# A nanobody against a Streptomyces dimerisation-domain protein

The target was a Streptomyces protein containing a molybdenum cofactor oxidoreductase dimerisation domain, and the sequence used may cover only one domain. The site spanned several strands and an acidic, glycine-rich loop.

Target sequence: MASQGLPLLFPRYDVPTDGMKTVPAKNGQRIGLAATGHAGYAPGQLTAAKVSFSYDGGETWHAATTAQQGGRWSATVDHADAAGESVTLRTELADANGTSVVQTVDDAYAVR

Starting nanobody: QVQLVESGGGLVQAGGTLKLSCAASGSTFSIKTMAWYRQAPGKQRELVASIQKTGRTHYADSVKGRFTISKDNAENTLYLRMNSLKPEDTAVYYCKARTLNGYDDYEYWGQGTQVTVSS

Here is the predicted structure of the unmutated complex.
């Protein structure tokens, strides 16, 4: 019996960092969002994305604005007053097949 | 799978100093952040201070400059040193640990320790 991949989503992030995994301290920083499937599962088109970010290790959270344009998803994060902080990201994605994921990434990048 | 036990609470005069401890046991290597919260009667539980696995700290504005959070990684013990205590610091203080297991965030809480600051 051939094994089929489980319907699992893996978030992928395109963060325009420098070589030290930092982003500038500014508002309106865009992060690209996508998903891949696990082992042979092909994700449906993403239908929902929610992104939150934290400077205190997940104790308090700020919402990012998410948007879809031309089939591409992005989140906009505001870091103008956050120079020196390390950012924890929390992402919730759903696809058209009803598959969803929540992922938290500690120390995803720093703010310079 | 994390157990937290606070100690060090008590009665202290305003202007005094107190040091709280929180011993962590169990799956402690999965802890990403530890924190102190407090709850005064009739008020919501509020964050006092946090410390990330990397050592980065954050403080509520009401305690900044007076309280210091620290952690002994070898003993898995969280501390809160409280200086210049005020009556408004009176509360039950709780230790919290946040763990990340795969995609799941879990939080664990101690039972709390009472701090009472007399005027």
């Amino acid at each position: 019996m051939a094994s089929q991949g489980l319907p699992l989503l893996f978030p992928r992030y395109d963060v325009p960092t420098d070589g030290m995994k930092t982003v500038p301290a500014k508002n309106g920083q865009r992060i690209g969002l996508a998903a891949t499937g696990h082992a042979g599962y092909a994700p449906g088109q993403l239908t929902a994305a929610k992104v939150s970010f934290s400077y205190d290790g997940g104790e308090t959270w700020h919402a990012a604005t998410t948007a879809q344009q031309g089939g591409r998803w992005s989140a906009t994060v505001d870091h103008a007053d956050a120079a020196g902080e390390s950012v924890t990201l929390r992402t919730e994605l759903a696809d058209a097949n009803g598959t969803s994921v929540v992922q938290t990434v500690d120390d995803a990048y720093a703010v310079r | 799978q994390v157990q937290l036990v606070e100690s060090g609470g008590g009665l202290v005069q305003a202007g005094g100093t107190l040091k709280l401890s929180c011993a962590a046991s169990g799956s402690t290597f999965s802890i990403k952040t530890m924190a102190w919260y407090r709850q005064a009667p009739g008020k919501q539980r509020e964050l006092v201070a946090s410390i990330q696995k990397t050592g980065r700290t954050h403080y509520a504005d009401s305690v900044k400059g007076r309280f210091t959070i620290s952690k002994d990684n070898a003993e898995n013990t969280l501390y809160l040193r409280m200086n210049s205590l005020k009556p408004e610091d009176t509360a039950v203080y709780y230790c919290k640990a946040r763990t990340l297991n795969g995609y799941d965030d879990y939080e664990y809480w101690g039972q709390g320790t009472q701090v009472t600051v007399s005027s």

All structures and outcomes here were computed, and none was tested experimentally. Numbering runs sequentially along each chain, not by an antibody scheme. Every replacement was made in the binder, on the best design so far, called the working design.

## The charged rim

The first trial was K32R/D105E. Binder Lys32 had rested against target Asp106, and binder Asp105 had hydrogen-bonded to target Thr104. With this pair included, the binder was predicted to outbind the starting design by a wide margin. Arg32 formed a salt bridge with target Asp106, while Glu105 kept the hydrogen bond and added a salt bridge with target Arg90. Better reach to opposite charges probably helped, though neither replacement was tested alone. Both were carried forward.

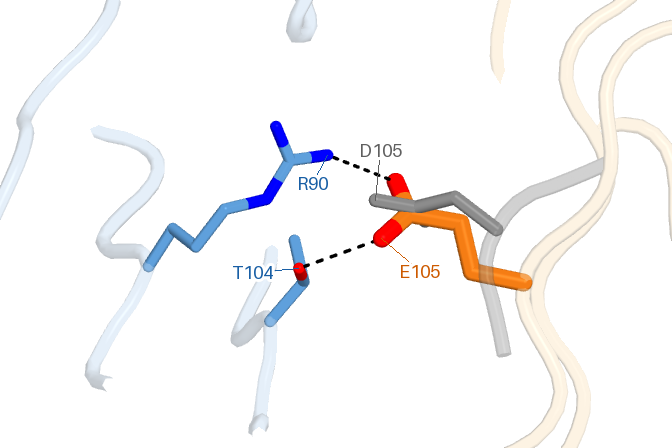
D105E (old side chain gray, new orange) beside target Arg90 and Thr104 (blue). Here and below, any dashes link polar atoms that lie close in one sampled model; only those that persist from model to model count as bonds in the text.

## CDR2 and the CDR3 patch

Next came H58N/L100S. Binder His58 had hydrogen-bonded to the target's Tyr55 backbone and Glu85, and Leu100 had packed against target Thr104. Against the working design, the pair likely lost heavily on binding. No reliable pose emerged, perhaps because both smaller side chains fell short of their partners.

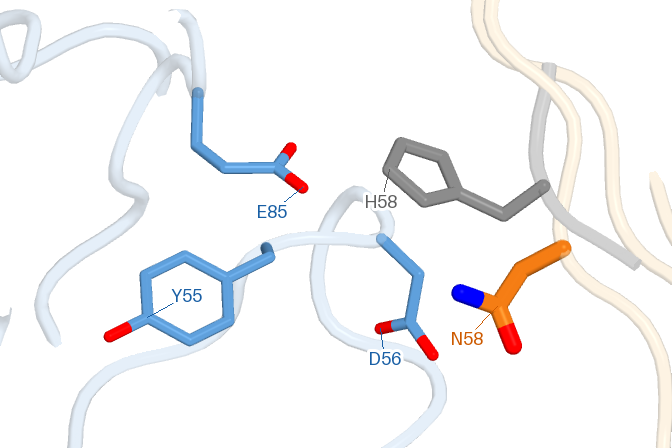
H58N with target Tyr55, Asp56 and Glu85.

S50R/H58K/L100T changed the same two positions plus binder Ser50, which had hydrogen-bonded to the target's Asp56 backbone. The effect was a steep fall in predicted affinity. The binder shifted: Arg50 lay against target Glu59, Lys58 and Thr100 had no lasting partners, and binder Tyr37 lost its bond to target Glu59. Arginine may have been too large for serine's place.

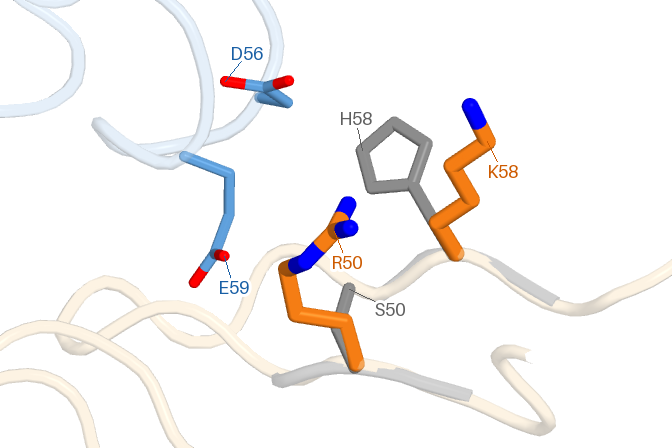
S50R/H58K, with the designs superimposed, near target Asp56 and Glu59.

In F29S/Y103F/Y106K, only binder Tyr103 had made steady contact, lying on target Phe10, Pro11, Val101 and Gln103 and hydrogen-bonding to the last. With these replacements, the binder was expected to outbind the working design. Phe103 kept the packing without the hydrogen bond, while Ser29 and Lys106 stayed clear of the target. A plain ring may suit this largely nonpolar patch, but the contacts did not explain the gain. All three were carried forward.

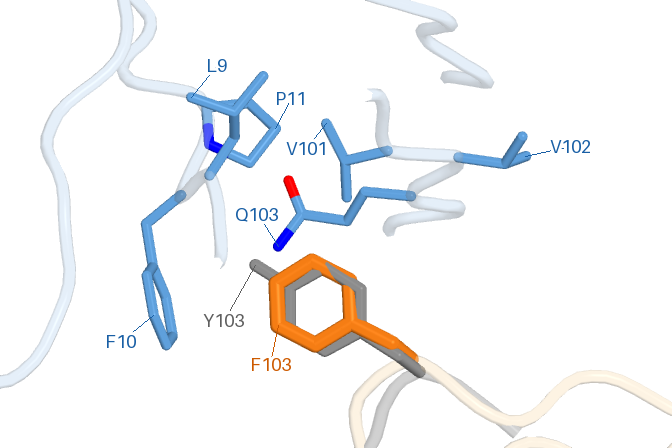
Y103F among target Phe10, Pro11, Val101 and Gln103.

L100E/F103Y/K106N altered the binder's leucine on target Thr104, its ring on the nonpolar patch and the non-contacting Lys106. Against the working design, it likely bound far more weakly, and it could not be placed with confidence. Tyr103 had been tolerated earlier, so suspicion fell mainly on Glu100, which would bring a negative charge near target Asp106.

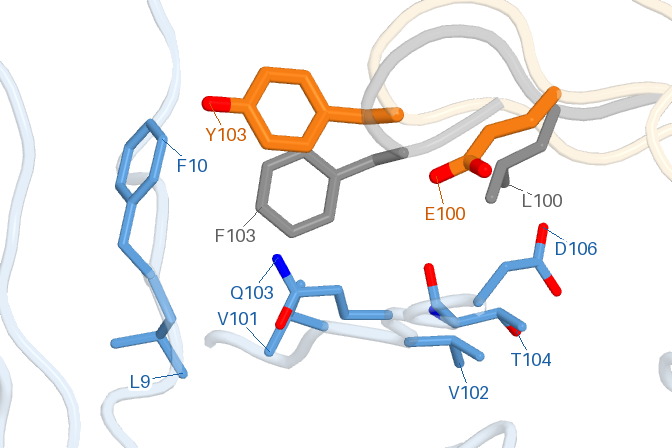
F103Y/L100E overlaid on the earlier pose, with target Phe10, Val101, Thr104 and Asp106.

H58K/R98N replaced binder His58 and Arg98, the latter having bonded to the target's Gly57 backbone and paired with its Asp106. This sharply lowered computed affinity. Lys58 gained a salt bridge with target Glu85 but lost histidine's backbone bond, and Asn98 only grazed target Gly58 and Glu59. Binder Thr33 and Ser50 lost their backbone bonds too, suggesting that one new salt bridge could not replace a network.

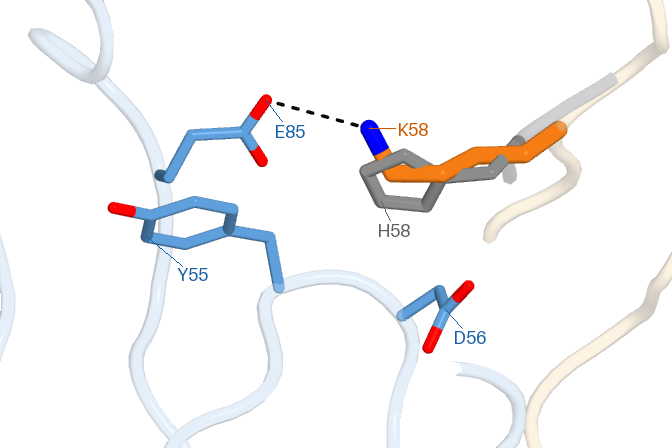
H58K with target Tyr55, Asp56 and Glu85.

In Q52E/R56S, binder Gln52 had bonded to the target's Tyr55 backbone and packed on its Asp56 and Gly57. Binder Arg56 had bonded to the target's Gly84 backbone and touched its Ser86. With the pair included, the binder was predicted to fall far behind the working design. Its placement was uncertain. Charged glutamate cannot donate a hydrogen bond as glutamine does, and serine probably lacked arginine's reach.

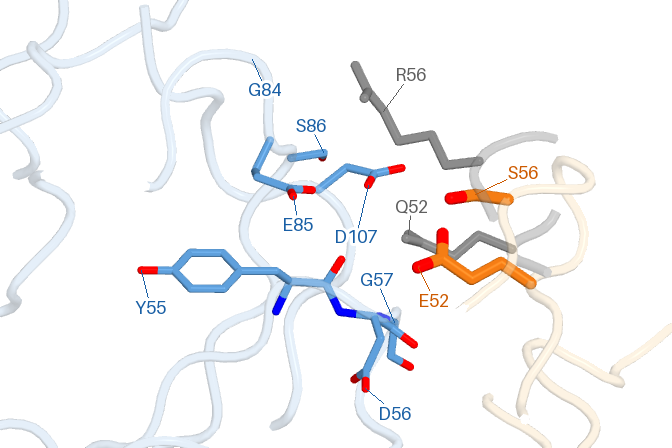
Q52E/R56S near target Tyr55, Asp56, Gly84 and Ser86.

T54S/L100M changed binder Thr54, which had just brushed target Asp107, and Leu100, on target Thr104. Against the working design, it likely lost on binding, though less severely than the earlier setbacks. Met100 still packed on the threonine, Ser54 made no steady contact, and binder Gln52 lost its backbone bond. Keeping position 100 nonpolar may have limited the damage.

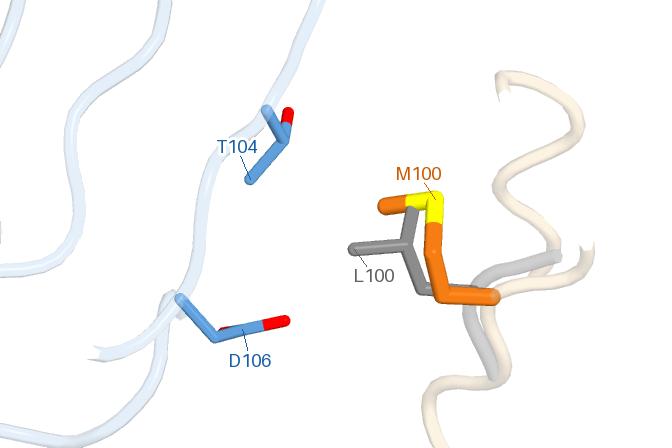
L100M beside target Thr104 and Asp106.

S50K/F103L replaced the binder's serine at the target's Asp56 backbone and its ring on the nonpolar patch. Predicted affinity dropped steeply, and no dependable pose was found. Lysine may have crowded position 50, and leucine would cover less of the patch than a flat ring.

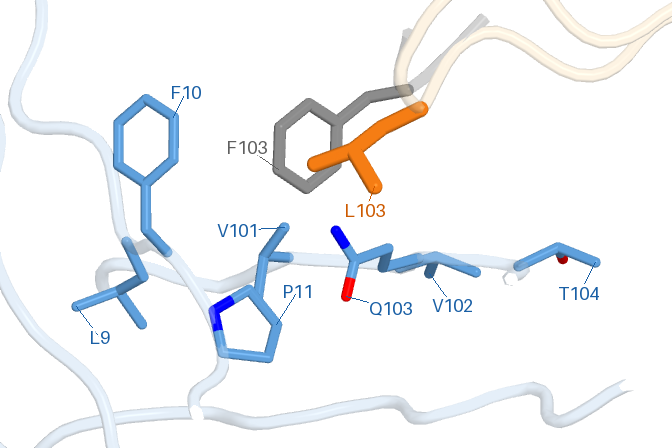
F103L overlaid on the earlier pose, with target Phe10, Pro11, Val101 and Gln103.

## Around the target's acidic loop

T33D/Q52M changed binder Gln52 and Thr33, which had bonded to the target's Gly57 backbone and packed against its Gly57 and Glu59. Carrying this pair, the binder was expected to trail the working design badly. The complex was poorly defined. Aspartate would face the like charge of target Glu59, and methionine could not reproduce glutamine's hydrogen bond.

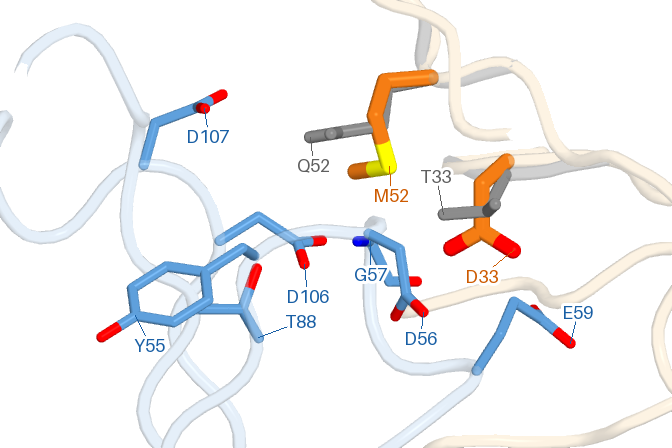
Q52M/T33D overlaid on the earlier pose, with target Tyr55, Gly57 and Glu59.

Q52E/R98N replaced the binder residues bonded to the backbone of target Tyr55 and Gly57. Against the working design, it likely lost by a large margin, with no trustworthy pose. Adding a negative charge while removing a positive one was probably a poor match for this acidic surface.

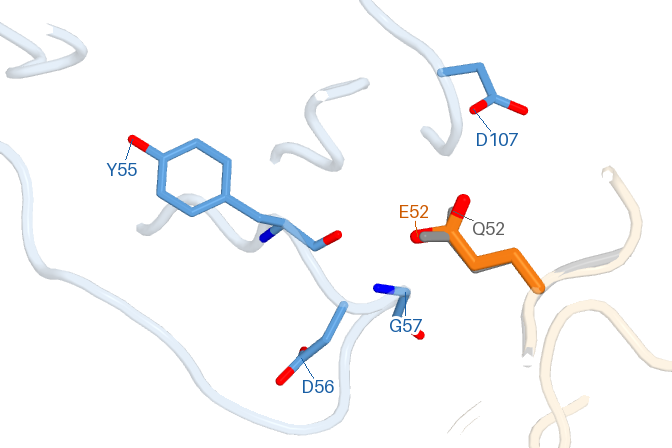
Q52E overlaid on the earlier pose, with target Tyr55, Asp56 and Asp107.

T33V/Q52K again changed the two binder residues flanking target Gly57. It greatly reduced modelled affinity. Val33 and Lys52 kept the packing, and Lys52 paired with target Asp107, but both backbone hydrogen bonds vanished. Binder Arg98 also traded its salt bridge with target Asp106 for one with Glu59. Shape and complementary charge apparently could not substitute for those bonds.

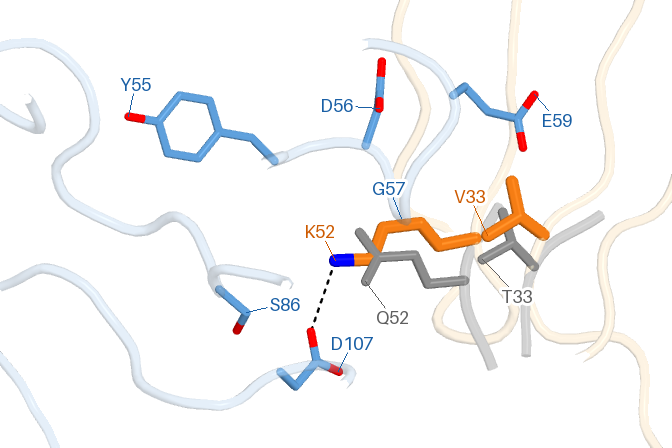
Q52K/T33V with target Tyr55, Gly57, Glu59 and Asp107.

Q52E/H58Y replaced both binder side chains that had bonded to the target's Tyr55 backbone. With both included, the binder was predicted to underperform the working design severely. It found no settled position. Glutamate had accompanied large losses twice already, so tyrosine's own effect remained unknown.

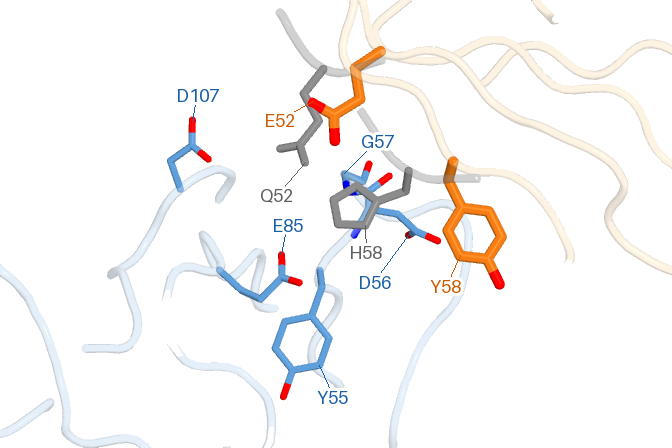
Q52E/H58Y near target Tyr55, Asp56 and Glu85.

T33H/Q52F/R98Q changed three binder residues that had held the loop's backbone at target Tyr55 and Gly57. Against the working design, it likely bound much more weakly, and its pose was unreliable. The two rings may have crowded the loop, while neutral glutamine could not form a salt bridge with target Asp106.

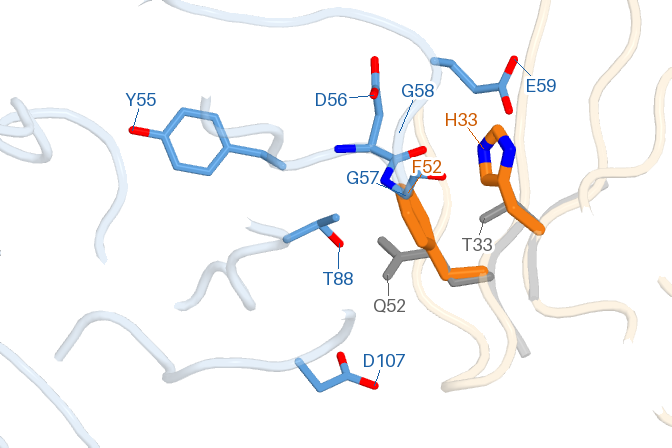
Q52F/T33H overlaid on the earlier pose, with target Tyr55, Gly57 and Glu59.

## CDR3 and CDR2 across the strands and loops

R98L/L100Q/F103R replaced the binder's arginine at target Gly57 and Asp106, leucine at target Thr104 and ring on the nonpolar patch. The result was a large drop in expected affinity, with no convincing pose. The chemistry was plausibly backwards, with a nonpolar group facing an acid and polar groups where nonpolar ones had packed.

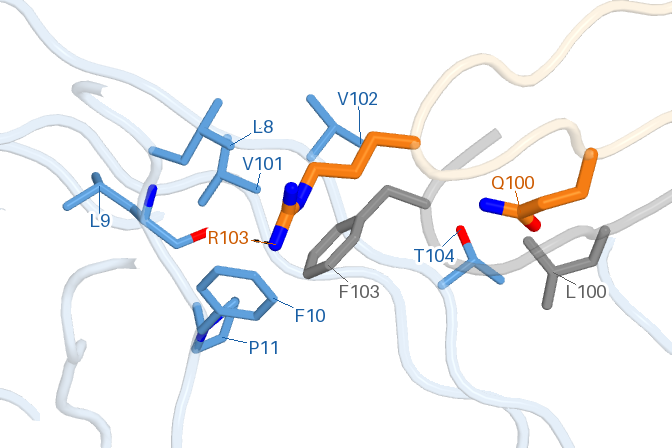
F103R/L100Q with target Phe10, Pro11, Val101 and Thr104.

Q52R/L100S/E105P altered binder Gln52 on the acidic loop, Leu100 on target Thr104, and Glu105, the partner of target Arg90 and Thr104. With these in place, the binder was predicted to lag far behind the working design. No clear binding mode emerged. Proline could not keep the salt bridge and may have distorted CDR3, though all three replacements were suspect.

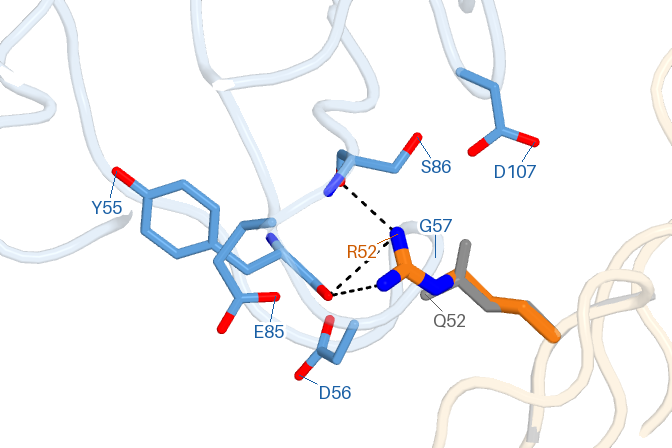
Q52R near target Tyr55, Asp56, Gly57 and Asp107.

R56K/K96R changed binder Arg56, bonded to the target's Gly84 backbone, and Lys96, salt-bridged to target Glu59. Against the working design, it likely lost heavily, leaving the pose in doubt. Both charges were preserved, so side-chain length and hydrogen-bond geometry seemed to matter at one or both positions.

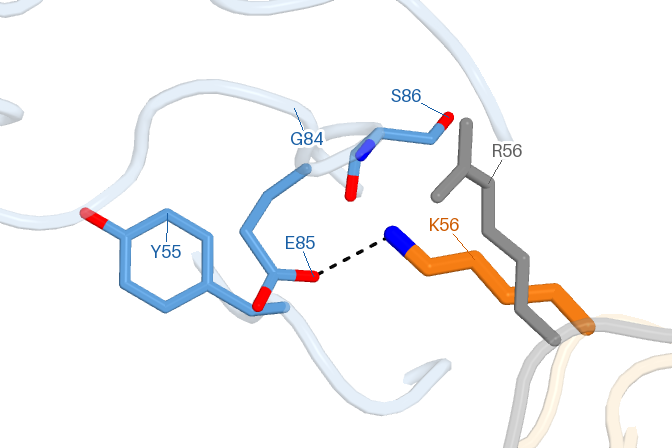
R56K beside target Gly84, Glu85 and Ser86.

T54V/R56L/R98E replaced binder Thr54, lightly touching target Asp107, and the arginines bonded to target Gly84 and Gly57. Computed affinity fell sharply, and the binder could not be reliably placed. Leucine offered no side-chain hydrogen bond, and Glu98 would probably be repelled by target Asp106.

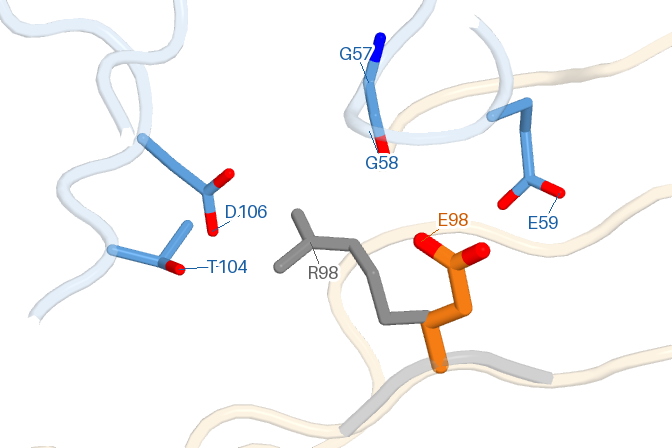
R98E overlaid on the earlier pose, with target Gly57, Glu59 and Asp106.

S50K/T54R/R98H changed binder residues that had met target Asp56, Asp107, and both Gly57 and Asp106, respectively. With this set, the binder was expected to do far worse than the working design. Its position remained uncertain. Histidine is shorter than arginine and mostly neutral, and positive charges added elsewhere apparently did not compensate.

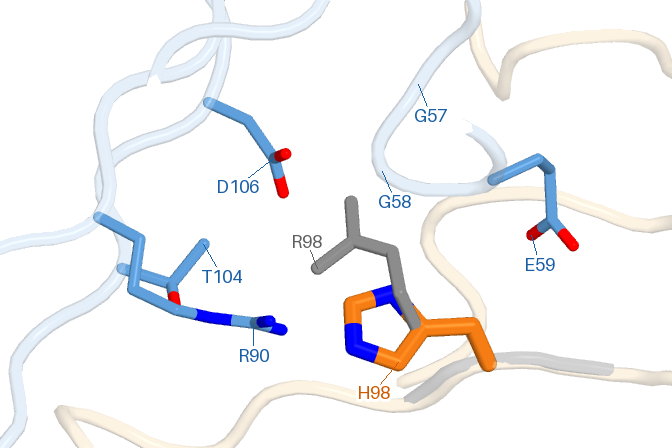
R98H overlaid on the earlier pose, with target Gly57, Glu59 and Asp106.

## What this target wants from a binder

The best design carried F29S/K32R/Y103F/D105E/Y106K. It was predicted to bind far better than the start, through a confidently modelled interface.

Final sequence: QVQLVESGGGLVQAGGTLKLSCAASGSTSSIRTMAWYRQAPGKQRELVASIQKTGRTHYADSVKGRFTISKDNAENTLYLRMNSLKPEDTAVYYCKARTLNGFDEKEYWGQGTQVTVSS

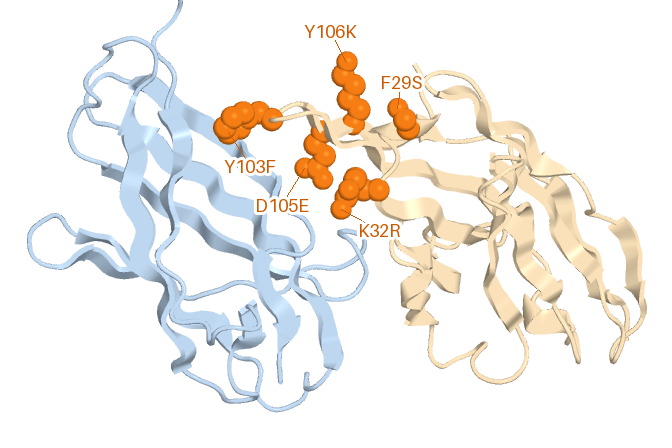
The final complex, with the target pale blue, the binder pale orange and the side chains that differ from the start as orange spheres.

Because replacements always came in groups, the preferences at single positions were inferences. The predictions favored hydrogen bonds to the backbone of the target's acidic loop, from binder Thr33, Ser50, Gln52, His58 and Arg98, with binder Arg56 holding the backbone of target Gly84.

They also favored well-placed charges: binder Arg32 at target Asp106 and Asp107, Arg98 at target Asp106, Lys96 alongside Tyr37 at target Glu59, and Glu105 at target Arg90. On the strands, they favored leucine at binder position 100 and an aromatic ring at 103, phenylalanine in the best design, over target Phe10, Pro11, Val101 and Gln103.

They disfavored acids at binder positions 33, 52, 98 and 100, long basic side chains at 50, polar residues at 100, and any replacement of Gln52 or Arg98 that was tried. Above all, they argued against trading a backbone hydrogen bond for extra positive charge, however acidic the target looked.